Mutating a minibinder against an HCP-like protein

The target is an HCP-like protein from Diversispora epigaea.

Target sequence: MCYEDGIGTIKDEEKAFQWYLKSAEGGYSNAQFNLAVCYDNGIGTIKDEEKTFQWYLKSAEGGDIKGQCNLAICYDNGIGTIKDEEKAFQWYLKSAEGGILKDNTILPYVMIMGLEP

Starting binder: MSKITLEQVVRVILKGDPDNIYNLGKAMALSGKSAEELEELLFNSFVVSVNYFDDLEVLREFLEILVYILKRRRGDFDVDVDEMFEKILAKKQ

All structures and changes in binding described here are predictions, not measurements.

Trial 1. What happens when the binder takes A to L at position 27 and S to E at position 31? Both sit in helix 2, A27 against target F89, Y92 and L93, and S31 against F89.

Result: Predicted affinity falls sharply, and no reliable pose emerges. Larger side chains may crowd this surface, though neither mutation is tested alone. The starting design remains the baseline.

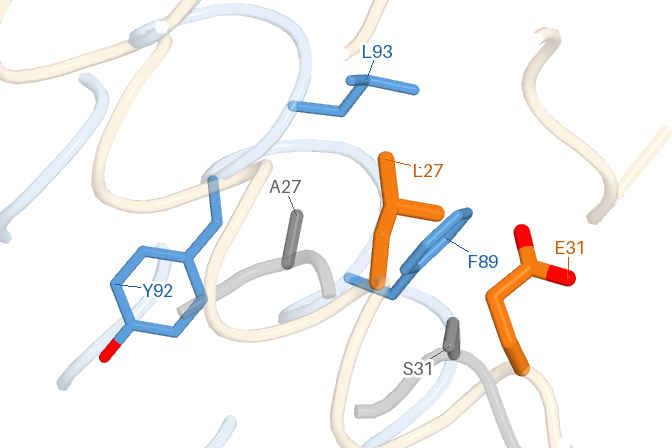
A to L at 27 and S to E at 31, overlaid on the earlier pose near F89, Y92 and L93, with old side chains gray, new ones orange and target residues blue. Here and below, any dashes link polar atoms that lie close in one sampled model; only those that persist from model to model count as bonds in the text.

Trial 2. How does Q to H at position 8 fare alongside S to V at position 31? Q8, in binder helix 1, hydrogen-bonds to target E97, while S31 rests on target F89.

Result: The variant ranks worse, and its placement is uncertain. Histidine may miss the hydrogen bond, or branched valine may fit poorly.

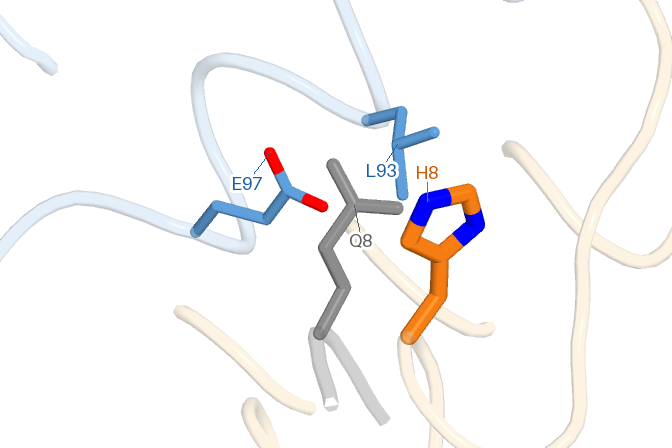
Q to H at 8, with target L93 and E97.

Trial 3. What about N to Q at position 20 with V to A at position 48? N20, in helix 2, touches target A96; V48, in helix 3, has no lasting target contact.

Result: The modelled interface improves, and this becomes the baseline. Q20 keeps the A96 contact and hydrogen-bonds to that residue's backbone, while binder R11 gains a salt bridge to target E97. A48 stays clear of the target. Glutamine's extra reach is a plausible cause, but the two mutations are not separated.

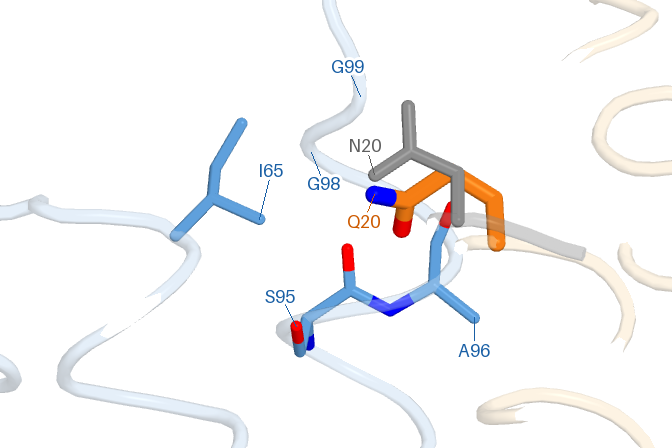
N to Q at 20, with target I65, S95, A96, G98 and G99.

Trial 4. What does A to P at position 27 do? The alanine nestles among target F89, Y92 and L93.

Result: This is a far poorer predicted binder, with no dependable pose. Proline lacks a backbone NH and probably distorts helix 2 where it meets the target.

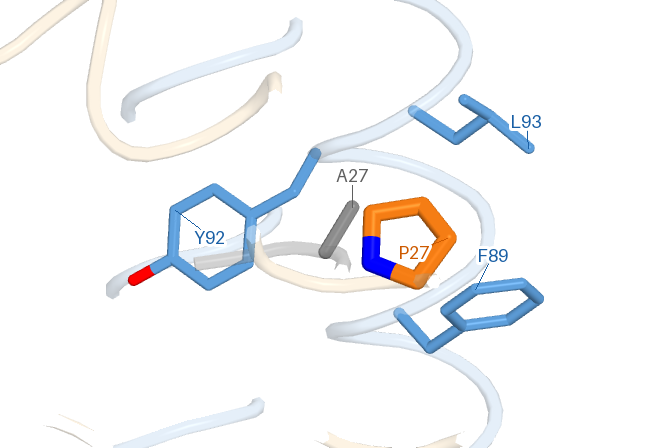
A to P at 27, overlaid on the earlier pose near target F89, Y92 and L93.

Trial 5. How does the binder respond to R to Y at position 11 and A to V at position 27? R11, in helix 1, forms the salt bridge to target E97, and A27 faces target F89, Y92 and L93.

Result: The modelled interface deteriorates badly, leaving the pose unresolved. Tyrosine cannot form the salt bridge, and valine adds bulk at 27. Either could be responsible, although every replacement of A27 is consistent with a site suited to a small, helix-friendly residue.

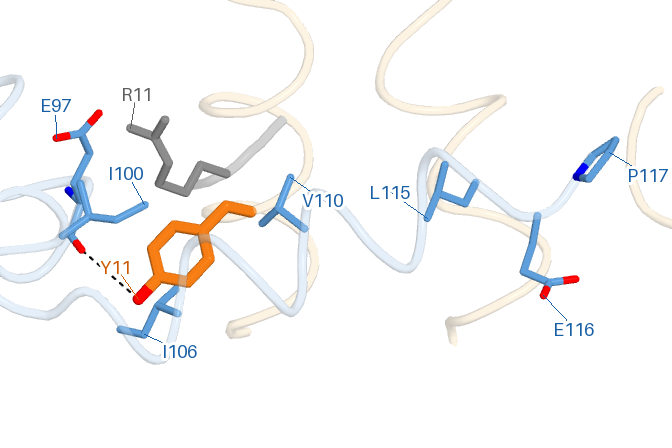
R to Y at 11, with target residues including E97, I100 and I106.

Trial 6. What follows from S to W at position 31 alone? The serine lies against target F89.

Result: The design ranks far worse. W31 still touches F89, but binder V12 loses contact with target E97. The large ring may push the binder out of position, which would fit the losses in the paired trials that enlarge this residue.

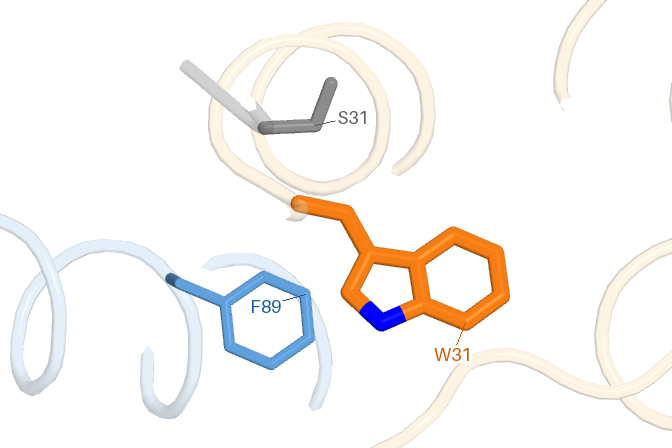
S to W at 31, with target F89.

Trial 7. What is the effect of E to T at position 7 and K to I at position 15, both in helix 1? E7 has no regular target partner, whereas K15 hydrogen-bonds to the backbone of target E97.

Result: The pair is predicted to diminish binding greatly, and the binder cannot be placed with confidence. Isoleucine gives up the hydrogen bond, and both new residues branch near the backbone, which may strain the helix. Their shares of the loss are unknown.

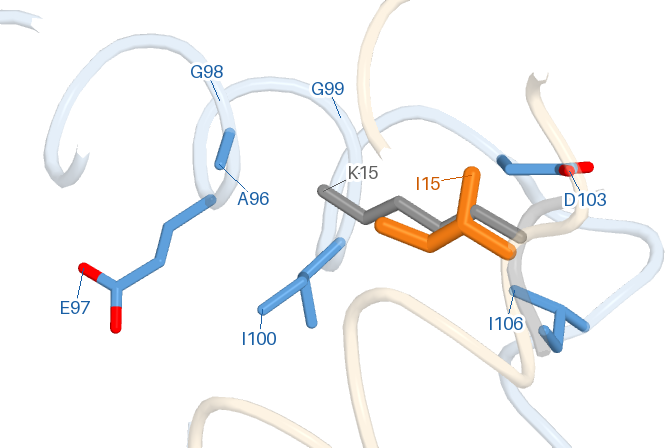
K to I at 15, with target residues including E97, G98 and I100.

Trial 8. What about E to D at position 7 with Y to F at position 52? E7 makes no consistent contact, and Y52, in a binder loop, only grazes target M113.

Result: Predicted affinity is essentially unchanged, so the baseline stays. D7 brushes target Y109, and F52 brushes target I112. Such conservative changes at marginal contacts probably have little to gain or lose.

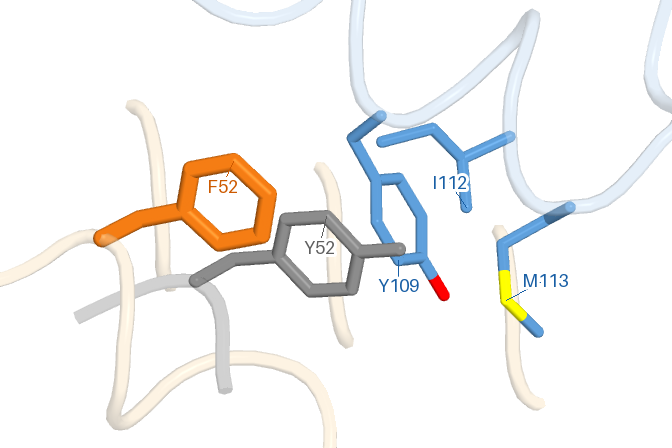
Y to F at 52, with target Y109, I112 and M113.

Trial 9. How do V to A at position 12 and Q to E at position 20 fare together? V12, in helix 1, leans on target A96 and E97. Q20 touches target A96 and hydrogen-bonds to its backbone.

Result: Predicted affinity drops steeply, with no trustworthy pose. Alanine offers less hydrophobic surface, and charged glutamate cannot donate a hydrogen bond to a backbone carbonyl. Either change, or both, could explain the drop.

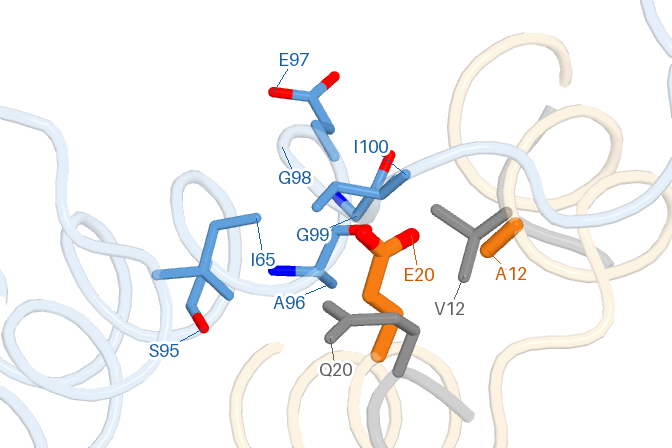
Q to E at 20 and V to A at 12, overlaid on the earlier pose near target A96, E97 and G98.

Trial 10. What does L to M at position 30 do? This helix 2 leucine sits among target E85, A88, F89 and Y92.

Result: The variant ranks far worse and finds no settled pose. Methionine is also hydrophobic, but it is unbranched and more flexible, so the site seems to depend on leucine's shape.

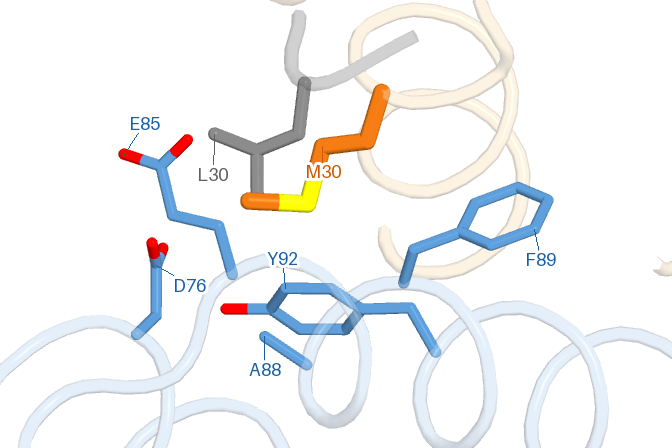
L to M at 30, with target D76, E85, A88, F89 and Y92.

Trial 11. What happens with S to R at position 2 and K to E at position 15? S2, in the binder's opening loop, skims target F89, and K15 hydrogen-bonds to the backbone of target E97.

Result: This is a better predicted binder, and both mutations enter the baseline. R2 lies along target E85, E86 and F89 and forms salt bridges with the glutamates, while E15 meets target I100. The pose shifts, breaking binder R11's salt bridge to E97 and binder S31's contact with F89. Positive charge beside an acidic patch is an appealing explanation, though unproven for R2 alone. The K15 hydrogen bond appears dispensable here.

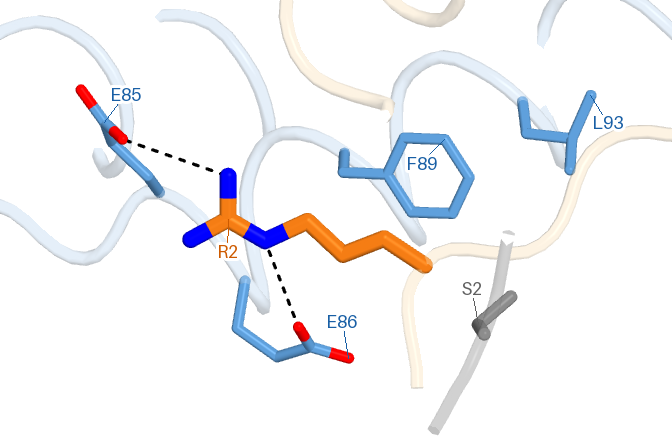
S to R at 2, with target E85, E86, F89 and L93.

Trial 12. What about N to A at position 23? This helix 2 asparagine touches target C69 and A96 and hydrogen-bonds to target S95.

Result: Predicted affinity rises, and the mutation is carried forward. A23 fits against target Y92, S95 and A96 as the pose shifts again. Elsewhere, binder Q8 settles against target E97, binder R11 against target K102, and binder Y22 against target C69. The smaller side chain probably lets the surfaces fit more closely, outweighing the lost hydrogen bond.

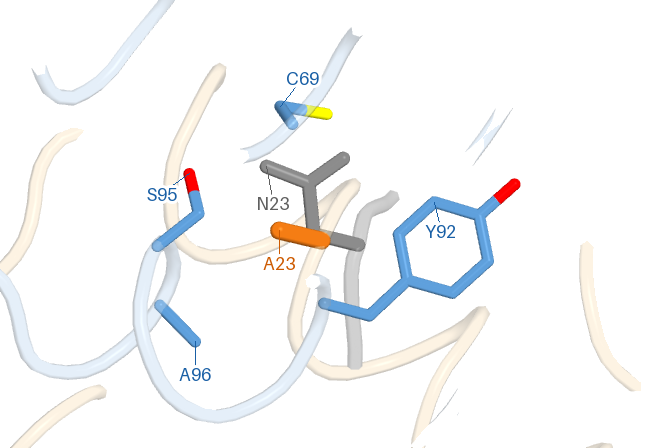
N to A at 23, with target C69, Y92, S95 and A96.

Trial 13. How does G to K at position 16 fare? The glycine, in a binder loop, lightly touches target I100.

Result: The modelled interface deteriorates markedly. K16 finds no stable partner. Binder E7 and Q8 gain contacts with target V110 and L93, respectively, but binder I4, R11 and V12 lose theirs with target L93, K102 and I100. The loop may need a backbone shape that glycine adopts more easily than lysine.

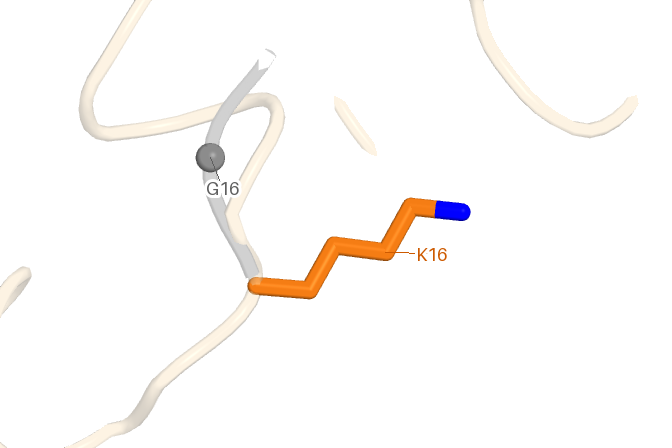
G to K at 16, with the old binder overlaid on the new pose and no target residue near enough to draw.

Trial 14. What does Q to P at position 20 do? The glutamine now hydrogen-bonds to the backbone of target A96 and G98, and also rests on A96.

Result: Proline is predicted to diminish binding severely, and no convincing pose remains. Like glutamate, it cannot donate those hydrogen bonds, and it may also disturb helix 2.

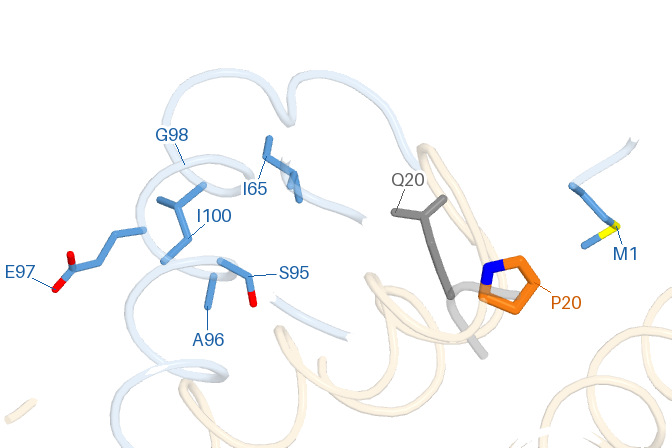
Q to P at 20, with target residues including S95, A96 and G98.

Trial 15. What follows from K to L at position 26 and L to W at position 30? In helix 2, K26 lies along target Y92, and L30 contacts target E85, A88, F89 and Y92.

Result: The design ranks far worse. L26 still meets Y92. W30 keeps E85, F89 and Y92 and adds a hydrogen bond to target D76, but loses A88, while binder Y52 parts from target Y109. As with methionine, a poorer fit at 30 is plausible, although L26 may contribute.

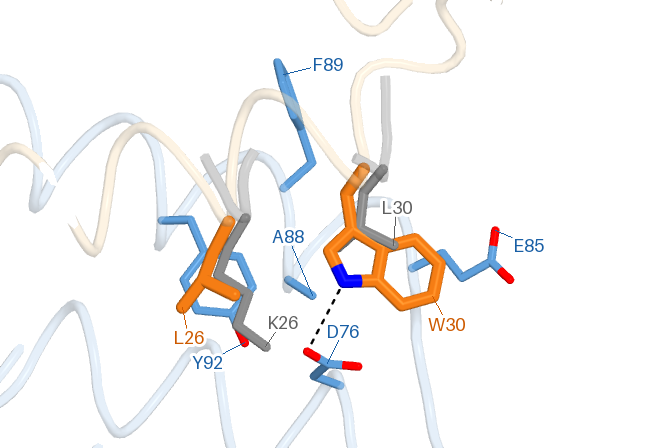
L to W at 30 and K to L at 26, with target D76, E85, A88, F89 and Y92.

Trial 16. What is the effect of L to N at position 24? This helix 2 leucine makes only glancing contact with target A96.

Result: Predicted affinity falls a long way, and the pose becomes uncertain. So slight a contact does not explain the loss; leucine may instead support the binder's own fold.

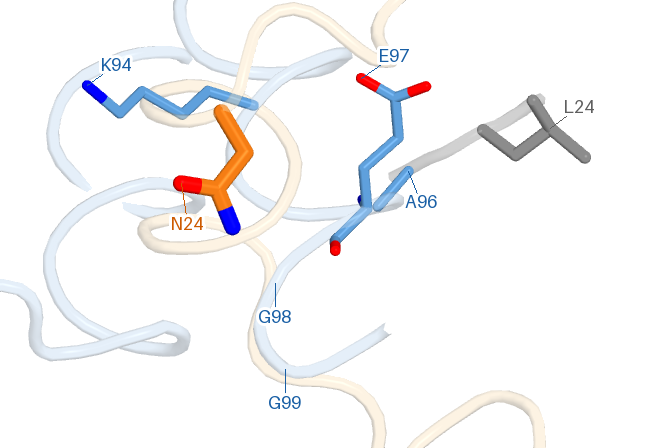
L to N at 24, overlaid on the earlier pose near target K94, A96 and E97.

Trial 17. What happens with M to N at position 1? The backbone of this terminal residue hydrogen-bonds to target E86 and Q90.

Result: The variant ranks about level with the baseline and is not kept. N1 only brushes E86, suggesting that those hydrogen bonds add little.

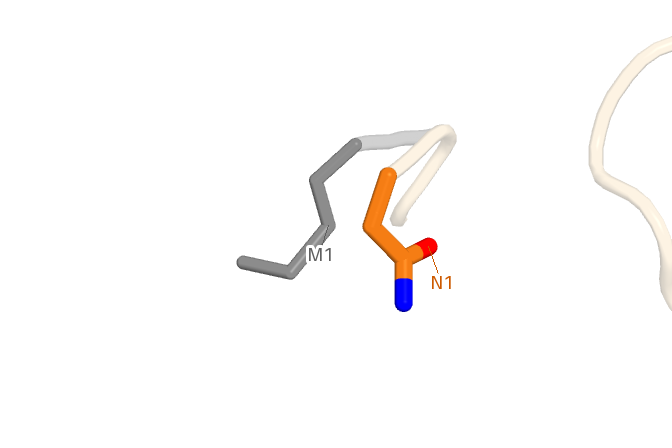
M to N at 1, with the old binder overlaid on the new pose and no target residue near enough to draw.

The best design is the one from trial 12, a far better predicted binder than the start, with a confidently modelled interface. It carries S to R at position 2, K to E at 15, N to Q at 20, N to A at 23 and V to A at 48.

Final binder: MRKITLEQVVRVILEGDPDQIYALGKAMALSGKSAEELEELLFNSFVASVNYFDDLEVLREFLEILVYILKRRRGDFDVDVDEMFEKILAKKQ

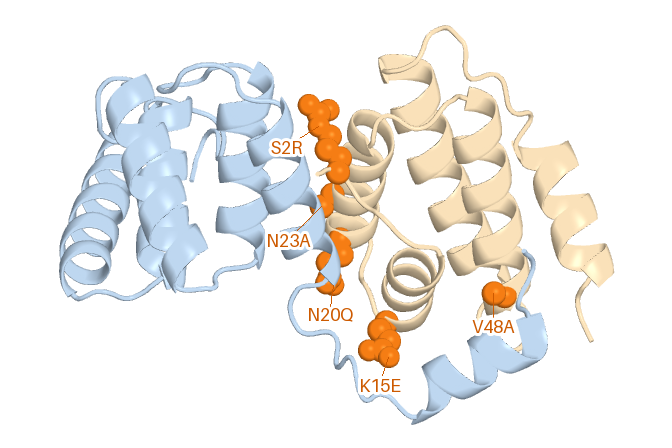
The final complex, with the target pale blue, the binder pale orange and side chains that differ from the start as orange spheres.

Against this target, the predictions favor a close fit between binder helix 2 and the target helix bearing F89, Y92, L93 and A96. That means alanine at binder positions 23 and 27, leucine at 30, and glutamine at 20 to reach the target backbone at A96 and G98. Around this core, the best model sets binder R2 against acidic target E85 and E86, binder Q8 against target E97, and binder V12 and E15 against target I100, though none of these is tested alone.

The predictions also favor keeping binder G16 and L24 despite their slight contacts. They disfavor proline at 20 or 27, bulk at 27 or 31, and reshaping the leucine at 30.